# Shaping a nanobody against a nuclease domain

The nanobody covered a largely helical surface, where hydrophobic side chains lay among serines and glutamates. This surface belonged to the Phage-Barnase-EndoU-ColicinE5/D-RelE like nuclease 2 domain-containing protein of Candidatus Roizmanbacteria.

Target sequence: MSHQTFKSRSDVPIRLTSERLAHILENHQEMMSYVFELEVIIRDPDYIIEGKQQERISLREYKNYYLVVIYKEDQNTKDGFIITAFKTTNIQYYSRKNILWKKI

Starting nanobody: DVQLVESGGGSVQAGGSLRLSCAASGRSISDAIPAWFRQAPGKEREFVVAIYPPGGFTSYADSVKGRFTISVDNAKDTVYLQMNSLKPEDTAVYYCAARDFESPTGGVSKYWGLGTQVTVSS

Folding the sequences together gives this model.
């Protein structure tokens, strides 16, 4: 089984499989431009906010948009996986979420 | 390890065409996402184009859409960038790159060439 692993800020390995990557690119083709930066979004986000069903949302803030990775992690089992990733300009939606961590 | 070696750079007048090649060695690029980046003097490296070979999905920077085309020859482990209707603003060092999401070791997953110069004169 082939996959890449990216460390979260909590030092948990977060898996991205080839199947999951294909789904991301099919639904969010703009992420082709950022496949070389996916791990930066998880390891060095500007914000981590609470998502649905214990999901975590890592965001890197740019001038006119966010790059977003949604993932789950379990610190007890040291296991996690990427659910999706995308680019968005919908800053208001994400500003209403509970902030779990913020870069100073 | 994968080594990427670009070729095909050079000088051309505005409106001309160039075709860049990137030969991969060490490991097949069939499981990787090939890309081209470029860096003009005094600027940060910028994304030009990438292709996801299994689905054929491509993404081009807006500044090159319609003028540049990426392609892959898996039998030769070679990536190409056809650049048409070149403008002086396209002047840069062009880097071949590959992102490997299939690495069985979880090791190095990003590979960069040393670059090839493209100069477009008015």
């Amino acid at each position: 089984m082939s996959h890449q692993t990216f460390k979260s800020r909590s030092d948990v390995p977060i898996r991205l499989t080839s199947e999951r990557l294909a789904h991301i690119l099919e639904n969010h083709q703009e992420m082709m431009s950022y496949v070389f930066e996916l791990e930066v979004i998880i390891r060095d986000p500007d914000y981590i906010i609470e998502g649905k069903q214990q999901e975590r949302i890592s965001l890197r803030e740019y001038k006119n948009y966010y790059l977003v990775v949604i993932y789950k992690e379990d610190q007890n089992t040291k296991d996690g996986f990427i659910i999706t990733a995308f680019k968005t300009t919908n800053i208001q939606y994400y500003s209403r979420k509970n902030i779990l961590w913020k870069k100073i | 390890d994968v080594q990427l070696v670009e070729s095909g750079g050079g000088s051309v007048q505005a409106g001309g065409s160039l075709r860049l090649s990137c030969a991969a060695s060490g490991r097949s690029i069939s499981d990787a996402i090939p890309a081209w980046f470029r860096q003009a003097p005094g600027k940060e490296r910028e994304f030009v184009v990438a292709i996801y070979p299994p689905g054929g999905f491509t993404s081009y920077a807006d500044s090159v859409k319609g003028r540049f085309t990426i392609s892959v020859d898996n039998a030769k482990d070679t990536v190409y960038l056809q650049m048409n209707s070149l403008k002086p603003e396209d002047t840069a060092v062009y880097y071949c790159a590959a992102r490997d999401f299939e690495s069985p070791t979880g090791g190095v997953s990003k590979y960069w060439g040393l670059g090839t110069q493209v100069t477009v004169s008015s």

All structures and outcomes here were computed by a predictive model, and binding was never measured. Numbering ran sequentially along each chain. Each candidate introduced binder mutations into the baseline, the best design up to that point, and was compared with it.

## CDR2 and CDR3 across the helical face

The first candidate was F57K+K110N. F57 in CDR2 had rested against target E26, while K110 in CDR3 had touched target F36, hydrogen-bonded to its backbone and formed a salt bridge with E39. The pair ranked far worse. No reliable binding arrangement emerged, and neither mutation could be blamed separately.

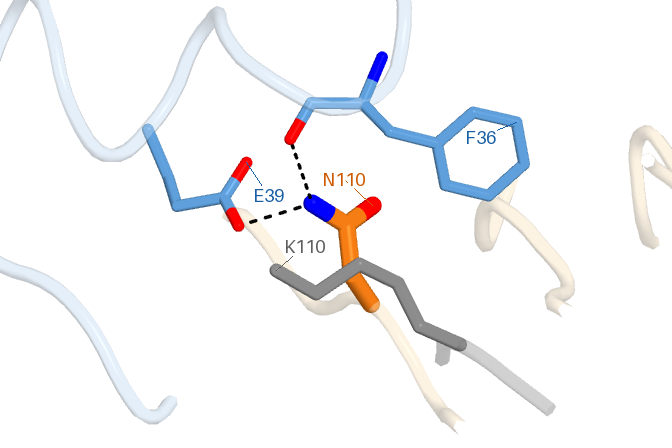
K110N beside target F36 and E39, with the old side chain gray, the new one orange and target residues blue. Here and below, any dashes link polar atoms that lie close in one sampled model; the discussion ignores those that don't recur across predictions.

G55A added a methyl group at a CDR2 position with no consistent target contact. The modelled interface improved, and G55A entered the baseline. A55 made no steady contact either, though binder S103 gained a hydrogen bond to target Q4. Alanine may have acted indirectly by restricting the loop's flexibility.

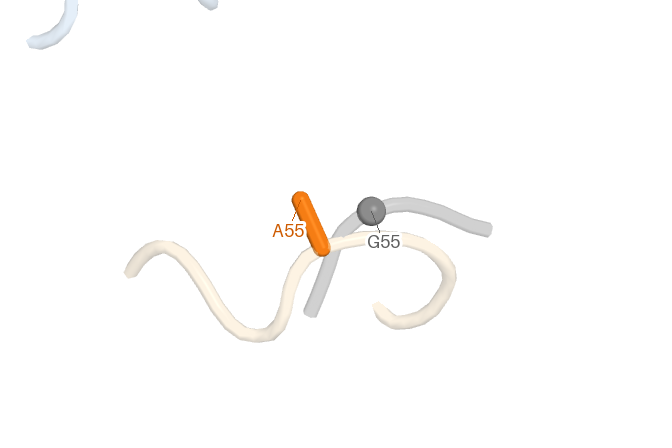
G55A, with no target residue near enough to be drawn.

In S59D+S103V, S59 of CDR2 had touched target M32 and hydrogen-bonded to S33, while S103 of CDR3 had bonded to target Q4 through both side chain and backbone. The combination was predicted to weaken binding. D59 kept its contacts, but V103 retained only the backbone bond. Either the missing hydroxyl or the added charge could have been responsible.

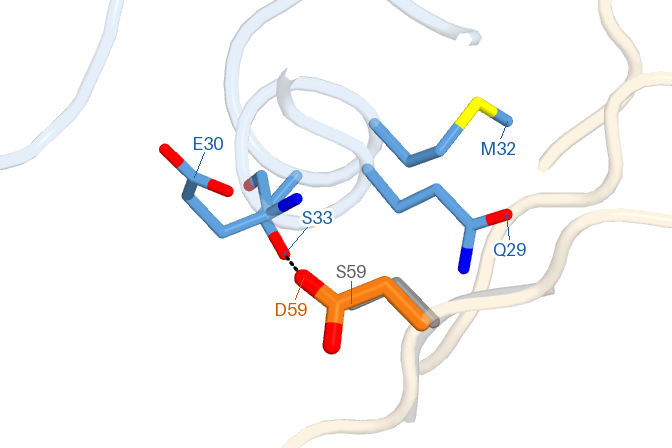
S59D with target Q29, E30, M32 and S33.

T58I+R99I+K110T changed T58, which lacked a steady contact, and both CDR3 partners of target E39. R99 had also lain against target V35 and F36 and bonded to the V35 backbone. This candidate was expected to hurt greatly, and the model could not place it reliably. Removing both positive charges beside the glutamate was a plausible cause.

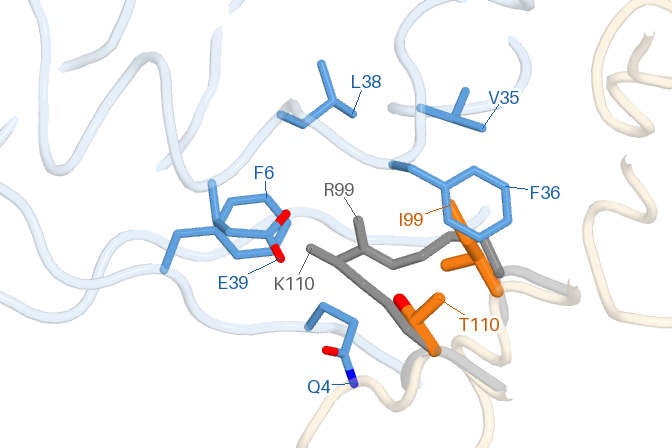
R99I and K110T laid onto the earlier pose, with target Q4, F6, V35, F36, L38 and E39.

A35E+Y52R+F101V reached all three CDRs. Binder A35 had touched target F36, Y52 had covered target A22, L25 and M32, and F101 had nestled among target Q4, F6, L16, L21, V35 and L38. Predicted binding became much weaker, with no dependable pose. New charges at hydrophobic contacts and the loss of a large ring probably suited this surface poorly.

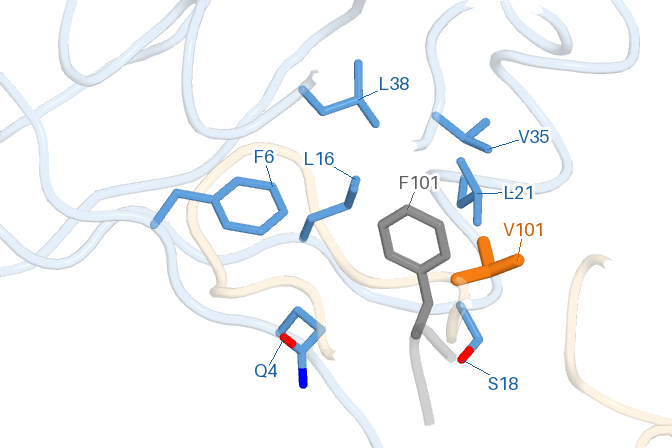
F101V laid onto the earlier pose, among target residues including F6, L16, L21, V35 and L38.

## CDR3 between the target's N-terminus and E39

Before D100Q+E102S, binder D100 had only grazed target Q4, while E102 had touched target S2 and S18 and hydrogen-bonded to the latter. The candidate was predicted to bind more tightly, and both mutations were kept. Q100 made a backbone hydrogen bond to target Q4, and S102 touched S2. Binder Y52 gained a hydrogen bond to target E26 and binder I33 reached target L21, although F101 left target Q4, L16 and V35. Shedding negative charge near a glutamate-bearing surface may have helped.

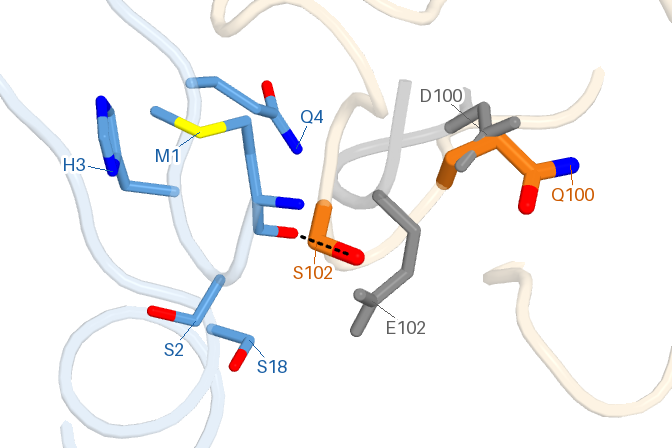
D100Q and E102S with target M1, S2, H3, Q4 and S18.

Next came R99W+G107H. R99 by then bonded to target Q4 alongside its earlier contacts, and G107 skimmed target Q4 and T5. The modelled interface deteriorated sharply. In a shifted pose, W99 spread over hydrophobic target residues including F6, L16 and L38, while H107 remained peripheral. The added packing apparently could not replace arginine's salt bridge and hydrogen bonds.

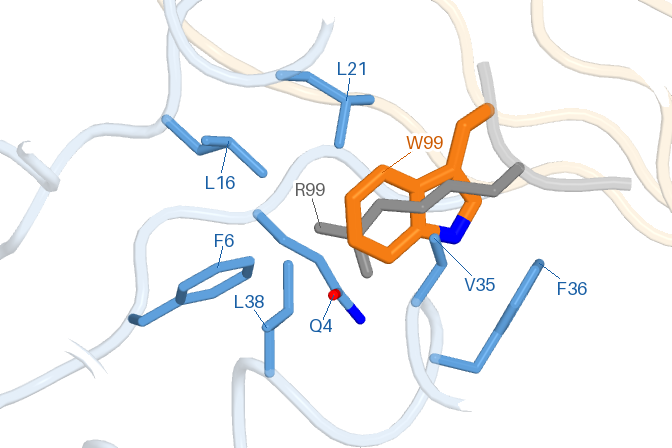
R99W with target Q4, F6, L16, L21, V35, F36 and L38.

K110S alone shortened the lysine that had engaged target F36 and E39. It ranked worse. Serine still touched F36, but the salt bridge and the bond to the F36 backbone disappeared, as did the bond from binder Q100 to target Q4. In this pose, lysine's reach and charge seemed useful.

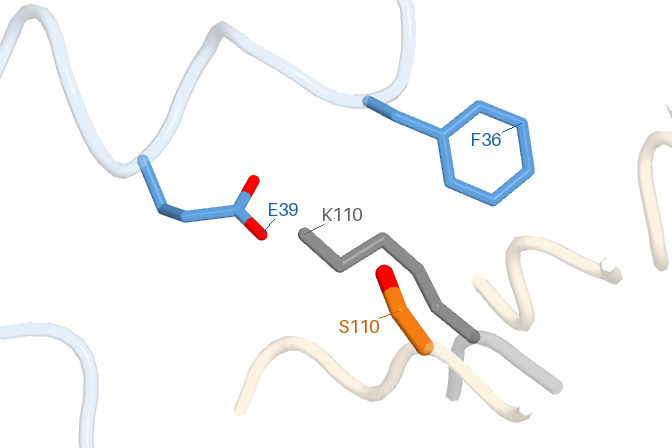
K110S beside target F36 and E39.

I51L+S103T altered two marginal contacts: I51 of CDR2 had brushed target M32, and S103 now only brushed target M1, H3 and Q4. The pair was expected to hurt. L51 stayed marginal, and T103 formed a backbone bond with target H3, but binder G106 lost its hydrogen bonds to target T5. That exchange may have been unfavorable.

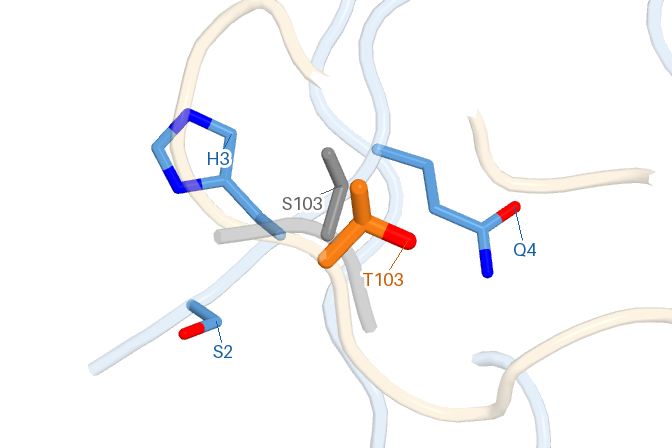
S103T with target S2, H3 and Q4.

## Contacts around target E26, V35 and T5

Y52F+P104T removed the hydroxyl that had bonded to target E26 and replaced a CDR3 proline lightly touching target M1. Much weaker binding was predicted. F52 lay against target S18, L21, A22, L25 and M32 but no longer E26, and T104 had no steady partner. Binder Q100 and G106 lost their bonds to target Q4 and T5, suggesting that both loops were disturbed.

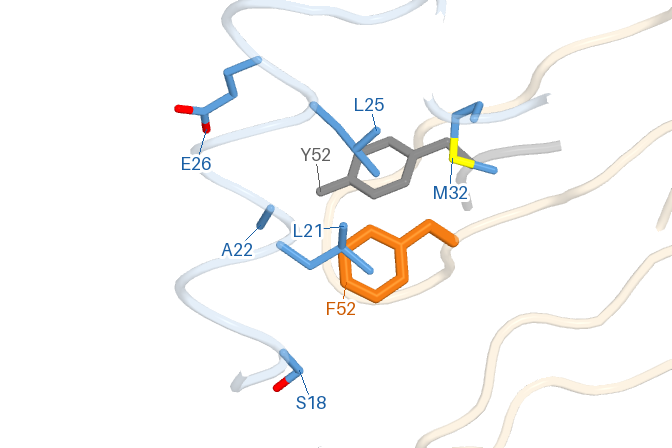
Y52F with target S18, L21, A22, L25, E26 and M32.

Y52F by itself isolated the change at the tyrosine facing target E26. It too ranked far worse. The ring still covered target A22, L25 and M32, but contact with E26 vanished, and binder I33 drew away from target L21. The hydroxyl therefore appeared important in this baseline, probably as a polar partner for the glutamate.

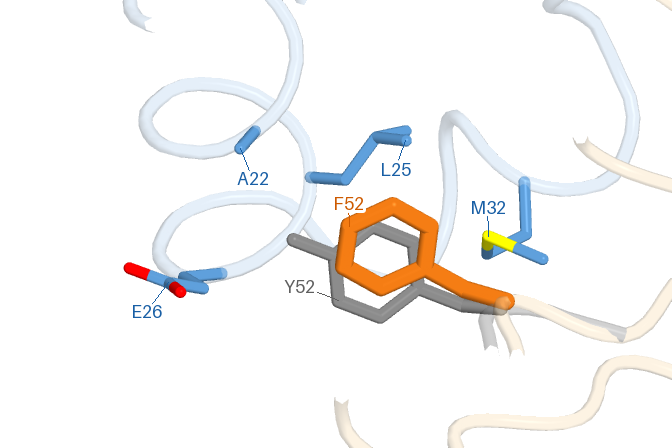
Y52F with target A22, L25, E26 and M32.

R99I, also alone, replaced the arginine linking CDR3 to target Q4, V35, F36 and E39. The mutation was predicted to weaken binding greatly. Isoleucine still touched V35 and F36, but the polar bonds were gone and the pose shifted. As with tryptophan, hydrophobic contact seemed a poor substitute.

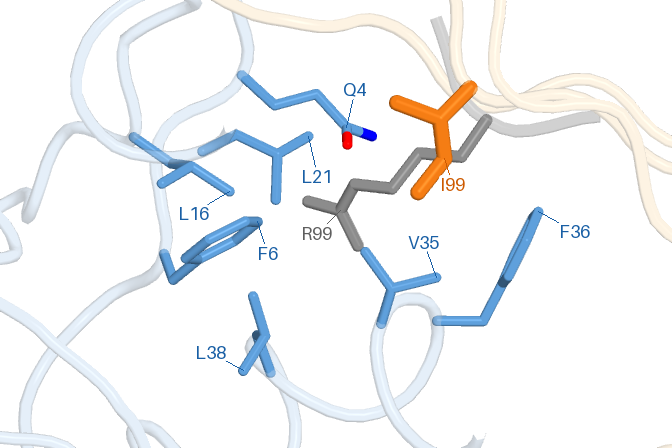
R99I with target Q4, F6, L16, L21, V35, F36 and L38.

T105F+G106F put two rings into CDR3, where T105 had grazed target M1 and the G106 backbone had bonded to target T5. Predicted binding was essentially unchanged, so the baseline stood. F105 found no steady partner, while F106 lay against target T5, F6, K7 and P13, and binder G107 took over a backbone bond to T5. Gains and losses may have cancelled.

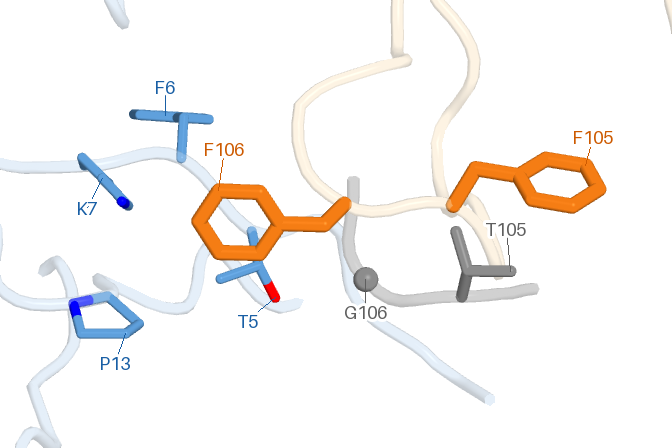
T105F and G106F with target T5, F6, K7 and P13, the old binder laid onto the new pose.

## The helices from target A22 to E39

Y52F+P54R+K110S changed the tyrosine bonded to target E26, a CDR2 proline without steady contact, and the lysine at target F36 and E39. Together they were predicted to strengthen binding, and all three joined the baseline.

F52 and S110 again lacked their predecessors' polar bonds, and R54 only skimmed target A22 and E26. The pose shifted, however, bringing binder F101 and S102 onto target S18 while R99 and Q100 released target Q4. Because Y52F and K110S had each ranked worse alone, P54R probably altered their context, perhaps through attraction to E26. Its sparse contacts did not explain the gain.

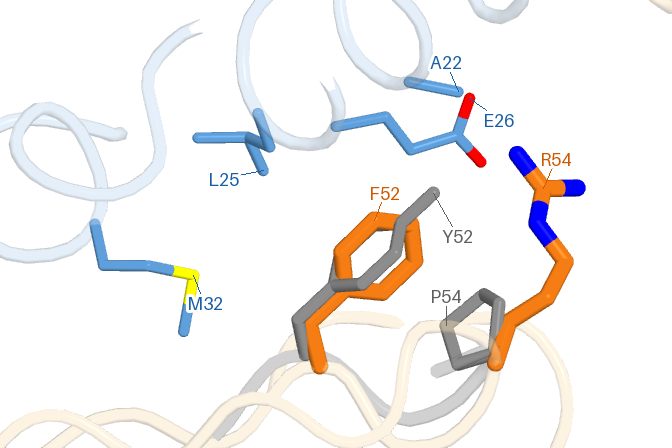
Y52F and P54R with target A22, L25, E26 and M32.

I33V+T58I trimmed a CDR1 residue that had touched target L21, L25 and V35, and replaced the uninvolved T58. The candidate ranked about level and was not adopted. V33 lost target L21, while I58 just reached target M32. These small packing changes seemed to be tolerated together.

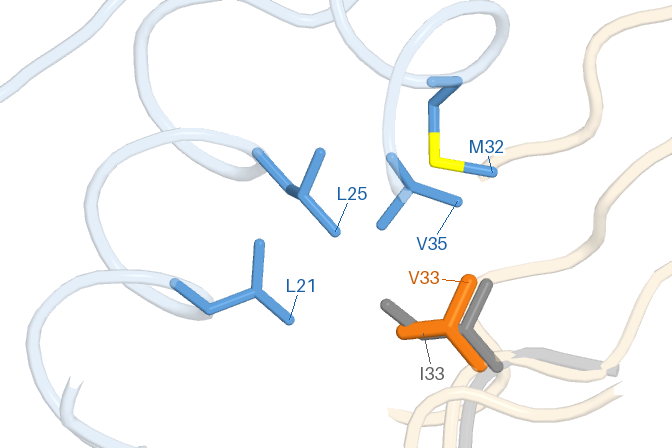
I33V with target L21, L25, M32 and V35.

T58I+R99I paired the same CDR2 mutation with replacement of the arginine still holding target V35, F36 and E39. The modelled interface deteriorated severely. In a different pose, I58 made no steady contact and I99 touched only target M32 and V35. Given the earlier result for R99I alone, losing arginine was the likely cause.

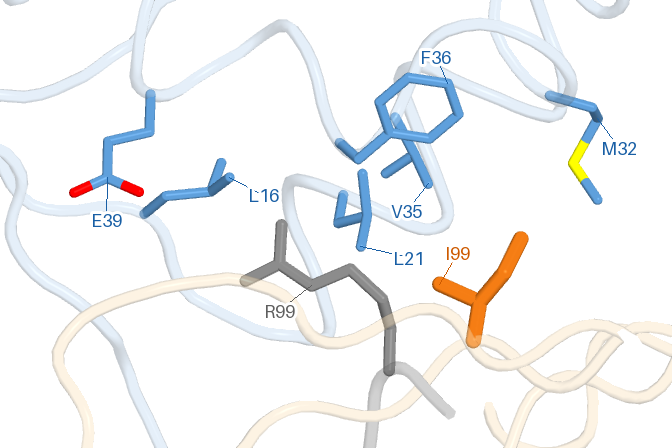
R99I with target L16, L21, M32, V35, F36 and E39.

## The interface as a whole

The best design was G55A+D100Q+E102S+Y52F+P54R+K110S. It ranked far better than the starting nanobody, and its interface was confidently predicted.

Final nanobody: DVQLVESGGGSVQAGGSLRLSCAASGRSISDAIPAWFRQAPGKEREFVVAIFPRAGFTSYADSVKGRFTISVDNAKDTVYLQMNSLKPEDTAVYYCAARQFSSPTGGVSSYWGLGTQVTVSS

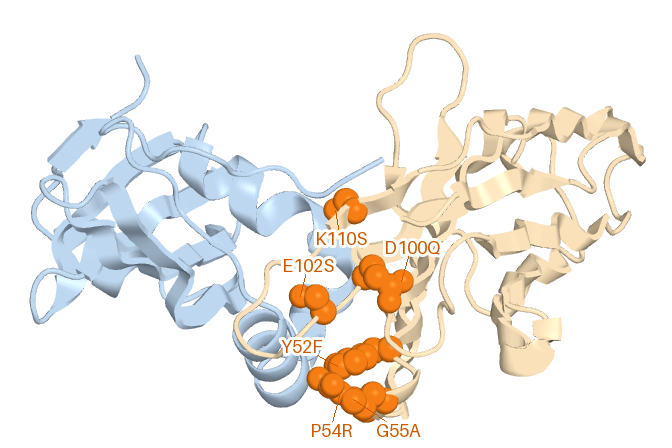
The final complex, with the target pale blue, the binder pale orange and side chains that differ from the start as orange spheres.

The predictions most consistently favored arginine at binder position 99, where it paired with target E39 and bonded to the V35 backbone. Around it they favored hydrophobic cover: binder F37, A97 and W112 on target F36, and binder I33, F52, F57 and F101 across target L21, A22, L25, M32 and V35. Several of these were never varied alone. Small polar residues suited the target's serines, with binder S59 bonding to target S33 and binder S102 to target S18, while the CDR3 backbone bonded to target L16, S18 and E19.

The predictions also favored alanine at binder position 55 and the neutral pair Q100 and S102. Binder Y52 and K110 were preferred until they were exchanged together with P54R, so the value of a side chain depended on its setting. The changes to avoid were hydrophobic replacements for R99, isolated removal of the polar partners of target E26 or E39, and, less certainly, new charges at hydrophobic contacts.